The target was a NIPSNAP domain-containing protein from Stappiaceae, and the sequence used may represent a single domain of it. Its site spanned a helical surface, including R66, M70, F79, R80 and E83, and an adjoining strand running from R89 to D92.

Target sequence: MITCYIKYEIEPAKLNEFEEYARMWIPLVEKFGGTHHGYYLPHESPSDLAVCLFSFPSLADYEAYRAKSMEDADCQKAFRFAEETACIRRYDRHFLRPVT

Starting 88-residue minibinder: GQYAGLSAEEIVEIFLKNAGPAYGYVFDLYGEAKNPKKRKRHIKQLKKIAKLLKKVAKDKSESKERRKNAKEALKVVERAIKQLERMQ

Co-folded model of the target and the binder:
Amino acid sequence: MITCYIKYEIEPAKLNEFEEYARMWIPLVEKFGGTHHGYYLPHESPSDLAVCLFSFPSLADYEAYRAKSMEDADCQKAFRFAEETACIRRYDRHFLRPVT
Amino acid sequence: GQYAGLSAEEIVEIFLKNAGPAYGYVFDLYGEAKNPKKRKRHIKQLKKIAKLLKKVAKDKSESKERRKNAKEALKVVERAIKQLERMQ
Repeated sequence: MITCYIKYEIEPAKLNEFEEYARMWIPLVEKFGGTHHGYYLPHESPSDLAVCLFSFPSLADYEAYRAKSMEDADCQKAFRFAEETACIRRYDRHFLRPVT
Repeated sequence: GQYAGLSAEEIVEIFLKNAGPAYGYVFDLYGEAKNPKKRKRHIKQLKKIAKLLKKVAKDKSESKERRKNAKEALKVVERAIKQLERMQ
């Protein structure tokens, strides 16, 4: 089991668009065999910070998901939405070992 | 990342078949853009891709479908270049 942690720097004026982006991705990760642990938006926090976590059985399963997502119509729609709204300034990914 | 190890020419051929993958491709590059060395490398690669896409978009010997896909992918790639250049 591997957990992907994504730290987003979002455009604060586009928080509603980022929330819509997040709602697209929760079922898409699960479509490809992942388990989504949620998106977390600012409440009492810097206004440009958002976080998500999701897991796959292995890094190989994550890489297979990424390859499939490049050509999946629903994933392409979500990537296009992010590009056109510019709600995400940048992000980074971290792969973490969960404590069980 | 996706398409790691592919040349700009190989990536362009993917986009000429279907422009949809261009959105995911540039989005992956944004996830590596905090590193200045990677950001500069991505901008250089995207500029090569844009040049090749422009050539196809203007080439009347190319099929209508390939020219249309080149124009769409070029739009995505040019926005990505601007986005990465702003991240300095």

All structures and binding changes were computed by prediction, and none was measured in the lab. Each step was built on and compared with the template, the best design up to that point.

## Step 1: D28N

In mutant D28N, predicted binding was enhanced. In binder helix 2, D28 had formed salt bridges with target R66 and R93, whereas N28 hydrogen-bonded to R66 alone. The contacts did not explain the gain, although a neutral side chain may cost less to withdraw from water. D28N entered the template.

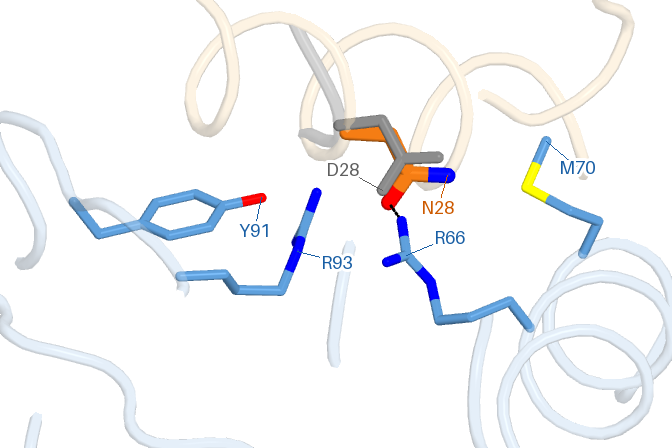
D28N near target R66 and R93, with the old side chain gray, the new one orange and target residues blue. In every panel, a dashed line is a polar contact in that particular model; only those that persist from model to model count as bonds in the text.

## Step 2: Y3G/Y30N

Y3G/Y30N was probably a worse binder, according to the prediction. Binder loop residue Y3 had packed on target M70 and hydrogen-bonded to E71, but glycine made no lasting contact. In helix 2, Y30 had hydrogen-bonded to target E83 and packed on Y91, which the shorter asparagine only grazed. Binder F27 gained packing on target Y21. Losing either ring could have caused the decline, and the pair was dropped.

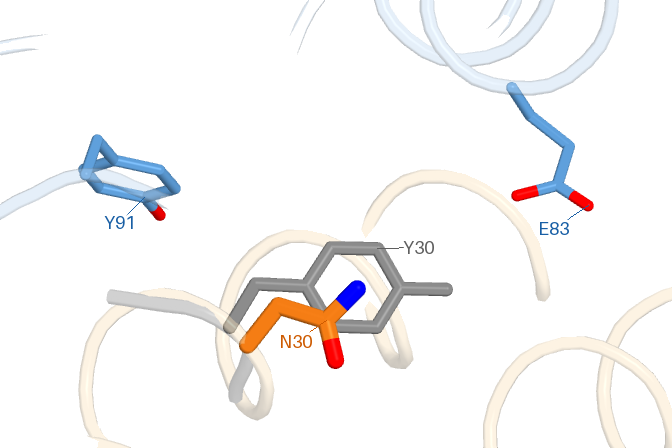
Y30N with target E83 and Y91.

## Step 3: Y23K

Variant Y23K had far lower predicted affinity than the template. Y23, in binder helix 2, had rested against target F79, R80 and E83; with lysine, the binder could not be placed reliably. A flexible, charged chain was presumably a poor replacement for a broad ring on this surface. Y23 was retained.

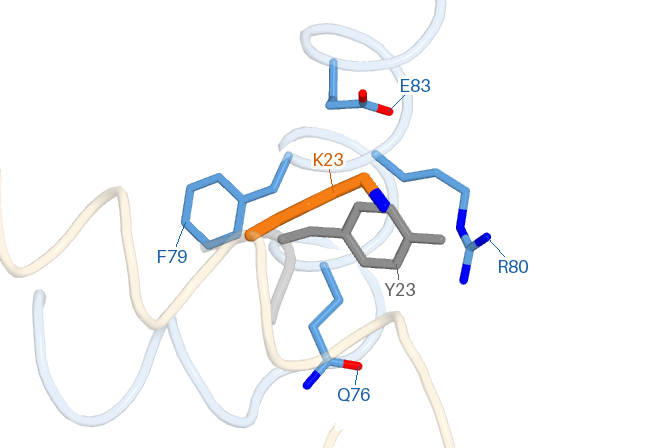
Y23K with target F79, R80 and E83.

## Step 4: Y23S/Q83L

Following Y23S/Q83L, the modelled complex showed severely impaired binding. Binder S23 still touched target F79 and R80, but not E83. In helix 4, leucine could not replace the hydrogen bond from binder Q83 to the target R89 backbone. Binder Y30 also lost its packing on target Y91, and binder E72 its salt bridge with target R80. The result fitted a need for the ring at position 23, though Q83L may have contributed. Neither was kept.

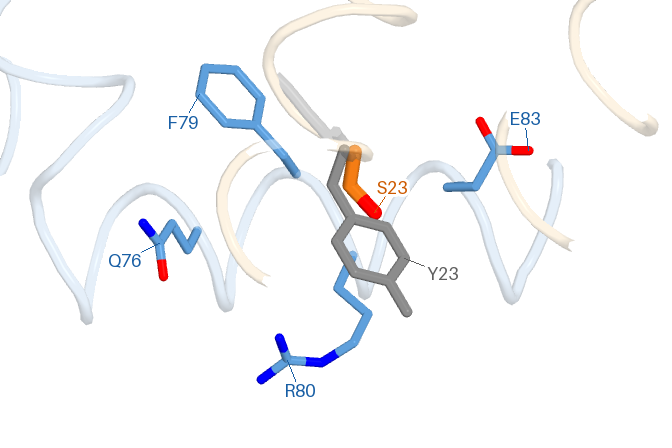
Y23S with target F79, R80 and E83.

## Step 5: M87W

Predicted binding was preserved in mutant M87W. Both side chains packed on target R90 from the end of binder helix 4, while binder K34 lost its packing on target D92. The larger ring found no new partner, suggesting that extra bulk offered little here. M87 stayed.

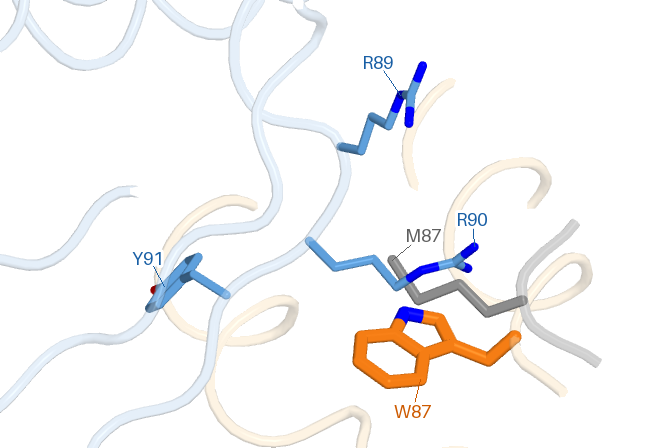
M87W beside target R89, R90 and Y91.

## Step 6: A80N

A80N was predicted to be a much worse binder. A80, in binder helix 4, had only brushed target E83, and asparagine made no stable target contact. Hydrogen bonds from binder Y30 to target E83 and from binder Q83 to the target R89 backbone disappeared, despite new packing of binder F27 and K34 on target Y21 and R90, respectively. The larger, polar residue may have disturbed the helix or its neighbours. Alanine was retained.

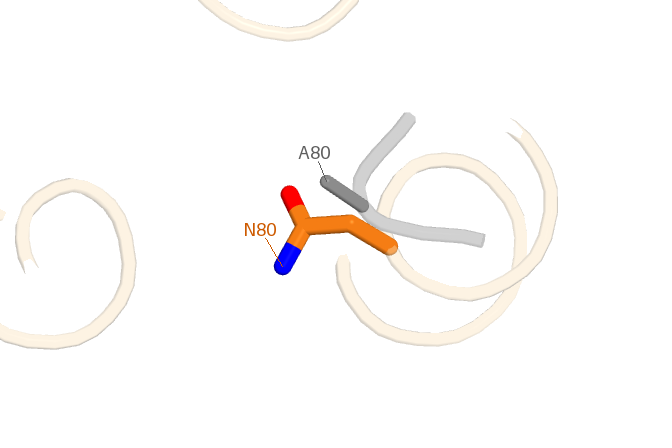
A80N, with no target residue close enough to be drawn.

## Step 7: G20A/E72D

Variant G20A/E72D had lower computed affinity than the template. In binder helix 2, A20 packed on target Q76, which glycine had scarcely reached. In helix 4, the shorter D72 lost the salt bridge from E72 to target R80. Binder Y23 gained a hydrogen bond to target R80, and binder Y30 packed on target E83. Either the lost bridge or crowding at position 20 could have been responsible, and the pair was discarded.

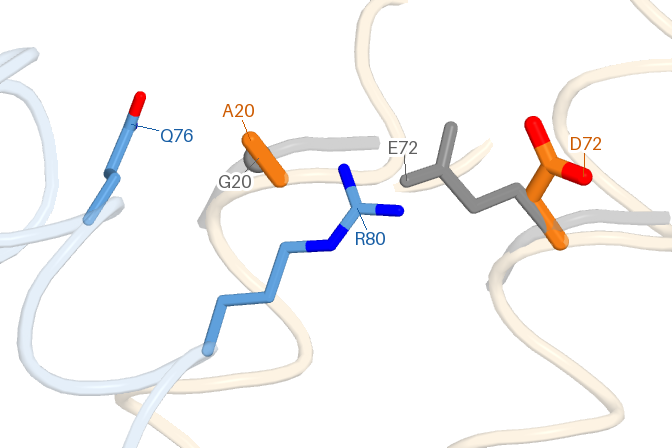
G20A/E72D with target Q76 and R80.

## Step 8: K34V

After K34V, predicted binding was greatly impaired. Binder loop residue K34 had packed on target D92 and formed a salt bridge with it. The binder now adopted a different pose, with V34 against target F79 and R80. The charge pair had probably helped to set the binder's orientation along the strand. K34 stayed.

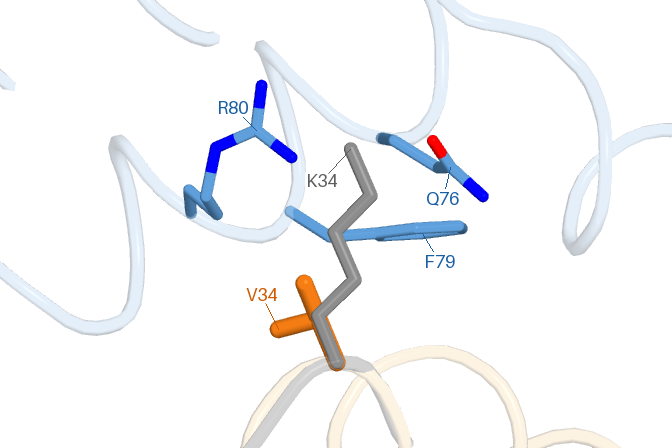
K34V with target Q76, F79 and R80, the old binder laid onto the new pose.

## Step 9: G20N

In mutant G20N, modelled binding was sharply diminished. Binder G20 had lain just within reach of target Q76. Asparagine hydrogen-bonded to target R80, but binder Q2 lost its packing on target R66. Together with step 7, this suggested that a side chain here interfered with the fit, even when it made a contact of its own. Glycine was retained.

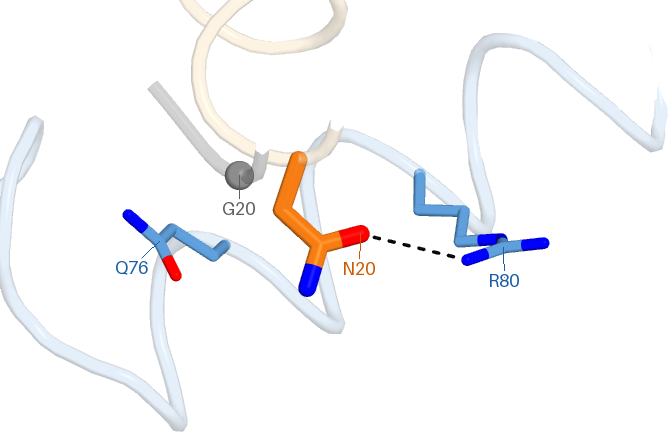
G20N with target Q76 and R80.

## Step 10: Q2P/Q83R

Q2P/Q83R was probably a better binder, by prediction. Binder P2 packed on target R66 and M70 as glutamine had, and may have stiffened the N-terminal loop. Binder R83 gave up the hydrogen bond to the target R89 backbone for one to the I88 backbone, a salt bridge with target E83 and packing on A86. Binder Y30 added packing on target E83 and a backbone-to-backbone hydrogen bond with Y91, and binder K34 packed on target R90.

Arginine's reach and charge appeared well suited to this acidic spot, but neither substitution was tested alone. Both entered the template.

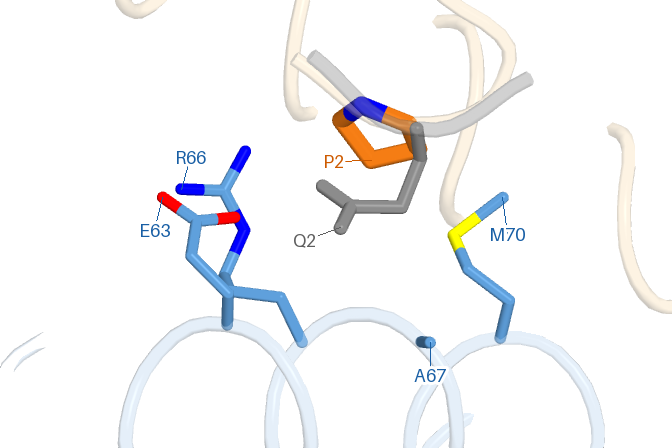
Q2P with target R66, A67 and M70.

## Step 11: R79M

Variant R79M had predicted affinity similar to the template's. In binder helix 4, R79 had packed on target E83 and formed a salt bridge with it, whereas methionine hardly touched it. The bridge seemed dispensable, perhaps because binder R83 already paired with that glutamate. The template was unchanged.

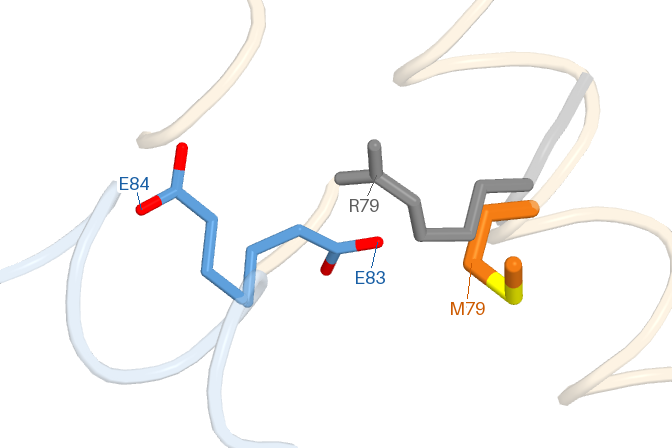
R79M with target E83 and E84.

## Step 12: P21I

Following P21I, the complex showed improved binding in the model. In binder helix 2, proline had only skimmed target M70, E71 and Q76, while isoleucine packed on M70 and E71. Binder N18 gained a hydrogen bond to target Q76 and binder R79 packed on target E84, although binder K34 lost its packing on target R90. The branched hydrophobic chain probably filled the space beside the methionine better. P21I entered the template.

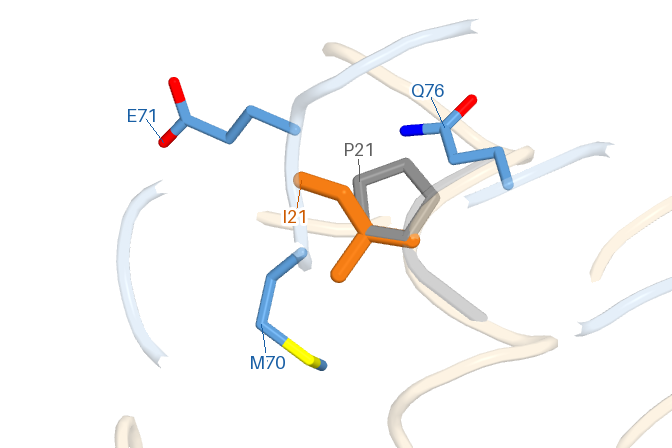
P21I with target M70, E71 and Q76.

## Step 13: R79A

Mutant R79A preserved predicted binding. Binder R79 had by now packed on target E83 and E84, hydrogen-bonded to their backbones and formed a salt bridge with E83. Alanine kept only a faint contact with E83. As in step 11, these well-connected interactions apparently added little net benefit. R79 stayed.

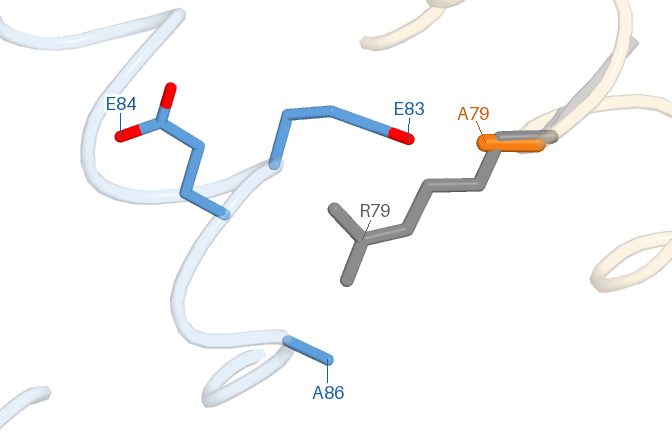
R79A with target E83, E84 and A86.

## Step 14: N28M

N28M was computed to be a roughly neutral change. Binder M28 traded the hydrogen bond to target R66 for packing on R66 and M70, and binder K34 regained packing on target R90. With step 1, this suggested that being uncharged mattered more here than any particular bond. N28 stayed.

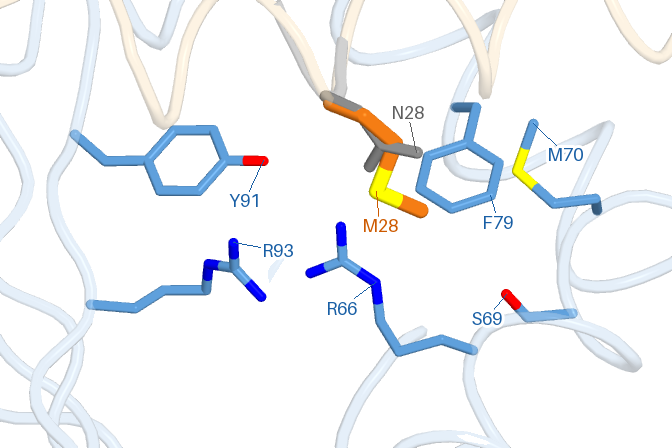
N28M with target R66, M70 and R93.

## Step 15: N18Q

Variant N18Q was similar to the template in predicted affinity. Binder loop residue N18 had hydrogen-bonded to target Q76, and the longer glutamine bonded to the target E71 backbone instead. The exchange appeared even, and N18 was retained.

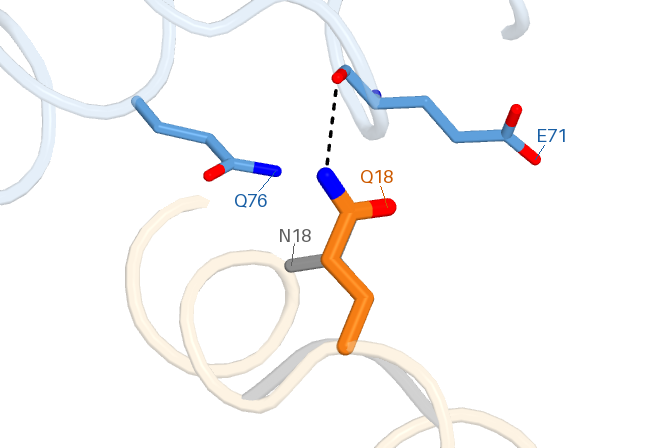
N18Q with target E71 and Q76.

## Step 16: A33Y

Following A33Y, modelled binding was essentially unchanged. Binder loop residue A33 had just reached target R90. Tyrosine packed on target R90, Y91 and D92 and hydrogen-bonded to D92, and binder K34 and R39 no longer lay near the like charges of target K7 and R90, respectively. The contacts did not explain why no gain followed. A33 stayed.

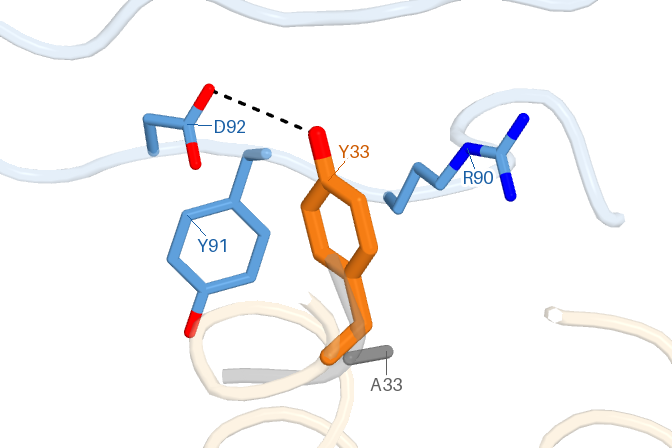
A33Y with target R90, Y91 and D92.

## The resulting design

The best design was the template from step 12, carrying Q2P/P21I/D28N/Q83R. Its predicted binding was far better than that of the starting design, and its interface was modelled with confidence.

Final sequence: GPYAGLSAEEIVEIFLKNAGIAYGYVFNLYGEAKNPKKRKRHIKQLKKIAKLLKKVAKDKSESKERRKNAKEALKVVERAIKRLERMQ

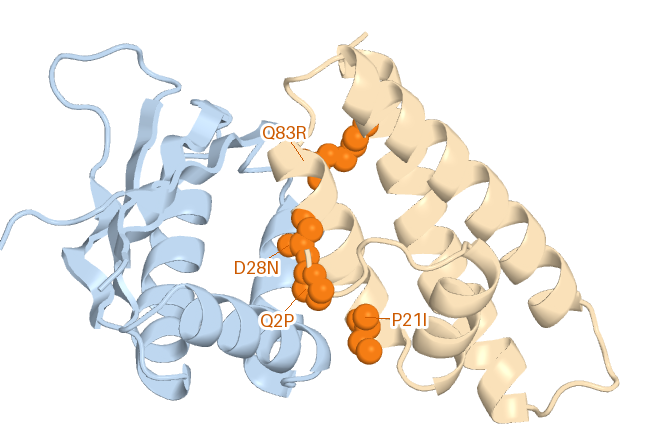
The whole final complex, with the target pale blue, the binder pale orange and side chains that differ from the start as orange spheres.

## What the predictions favored

The predictions favored an aromatic face on binder helix 2, with Y23 against target F79, R80 and E83, and Y30 against target E83 and Y91. Between them, binder F27 packed on target F79, A82, I88 and Y91, though it was never substituted. Near target M70, they favored hydrophobic isoleucine at binder position 21, alongside P2 and Y3, and an uncharged residue at position 28 facing target R66.

Positive charge appeared useful at binder position 34, opposite target D92, and probably at position 83, opposite target E83, although R83 was only tested with P2. Binder positions 18, 33, 79 and 87 tolerated the replacements tried without predicted gain.

The changes to avoid, on these predictions, were removing the ring at binder position 23, removing the lysine at 34, restoring aspartate at 28, and placing asparagine at the small positions G20 and A80. Binder Y3, Y30 and E72 also seemed safer left intact, although each was changed only as part of a pair.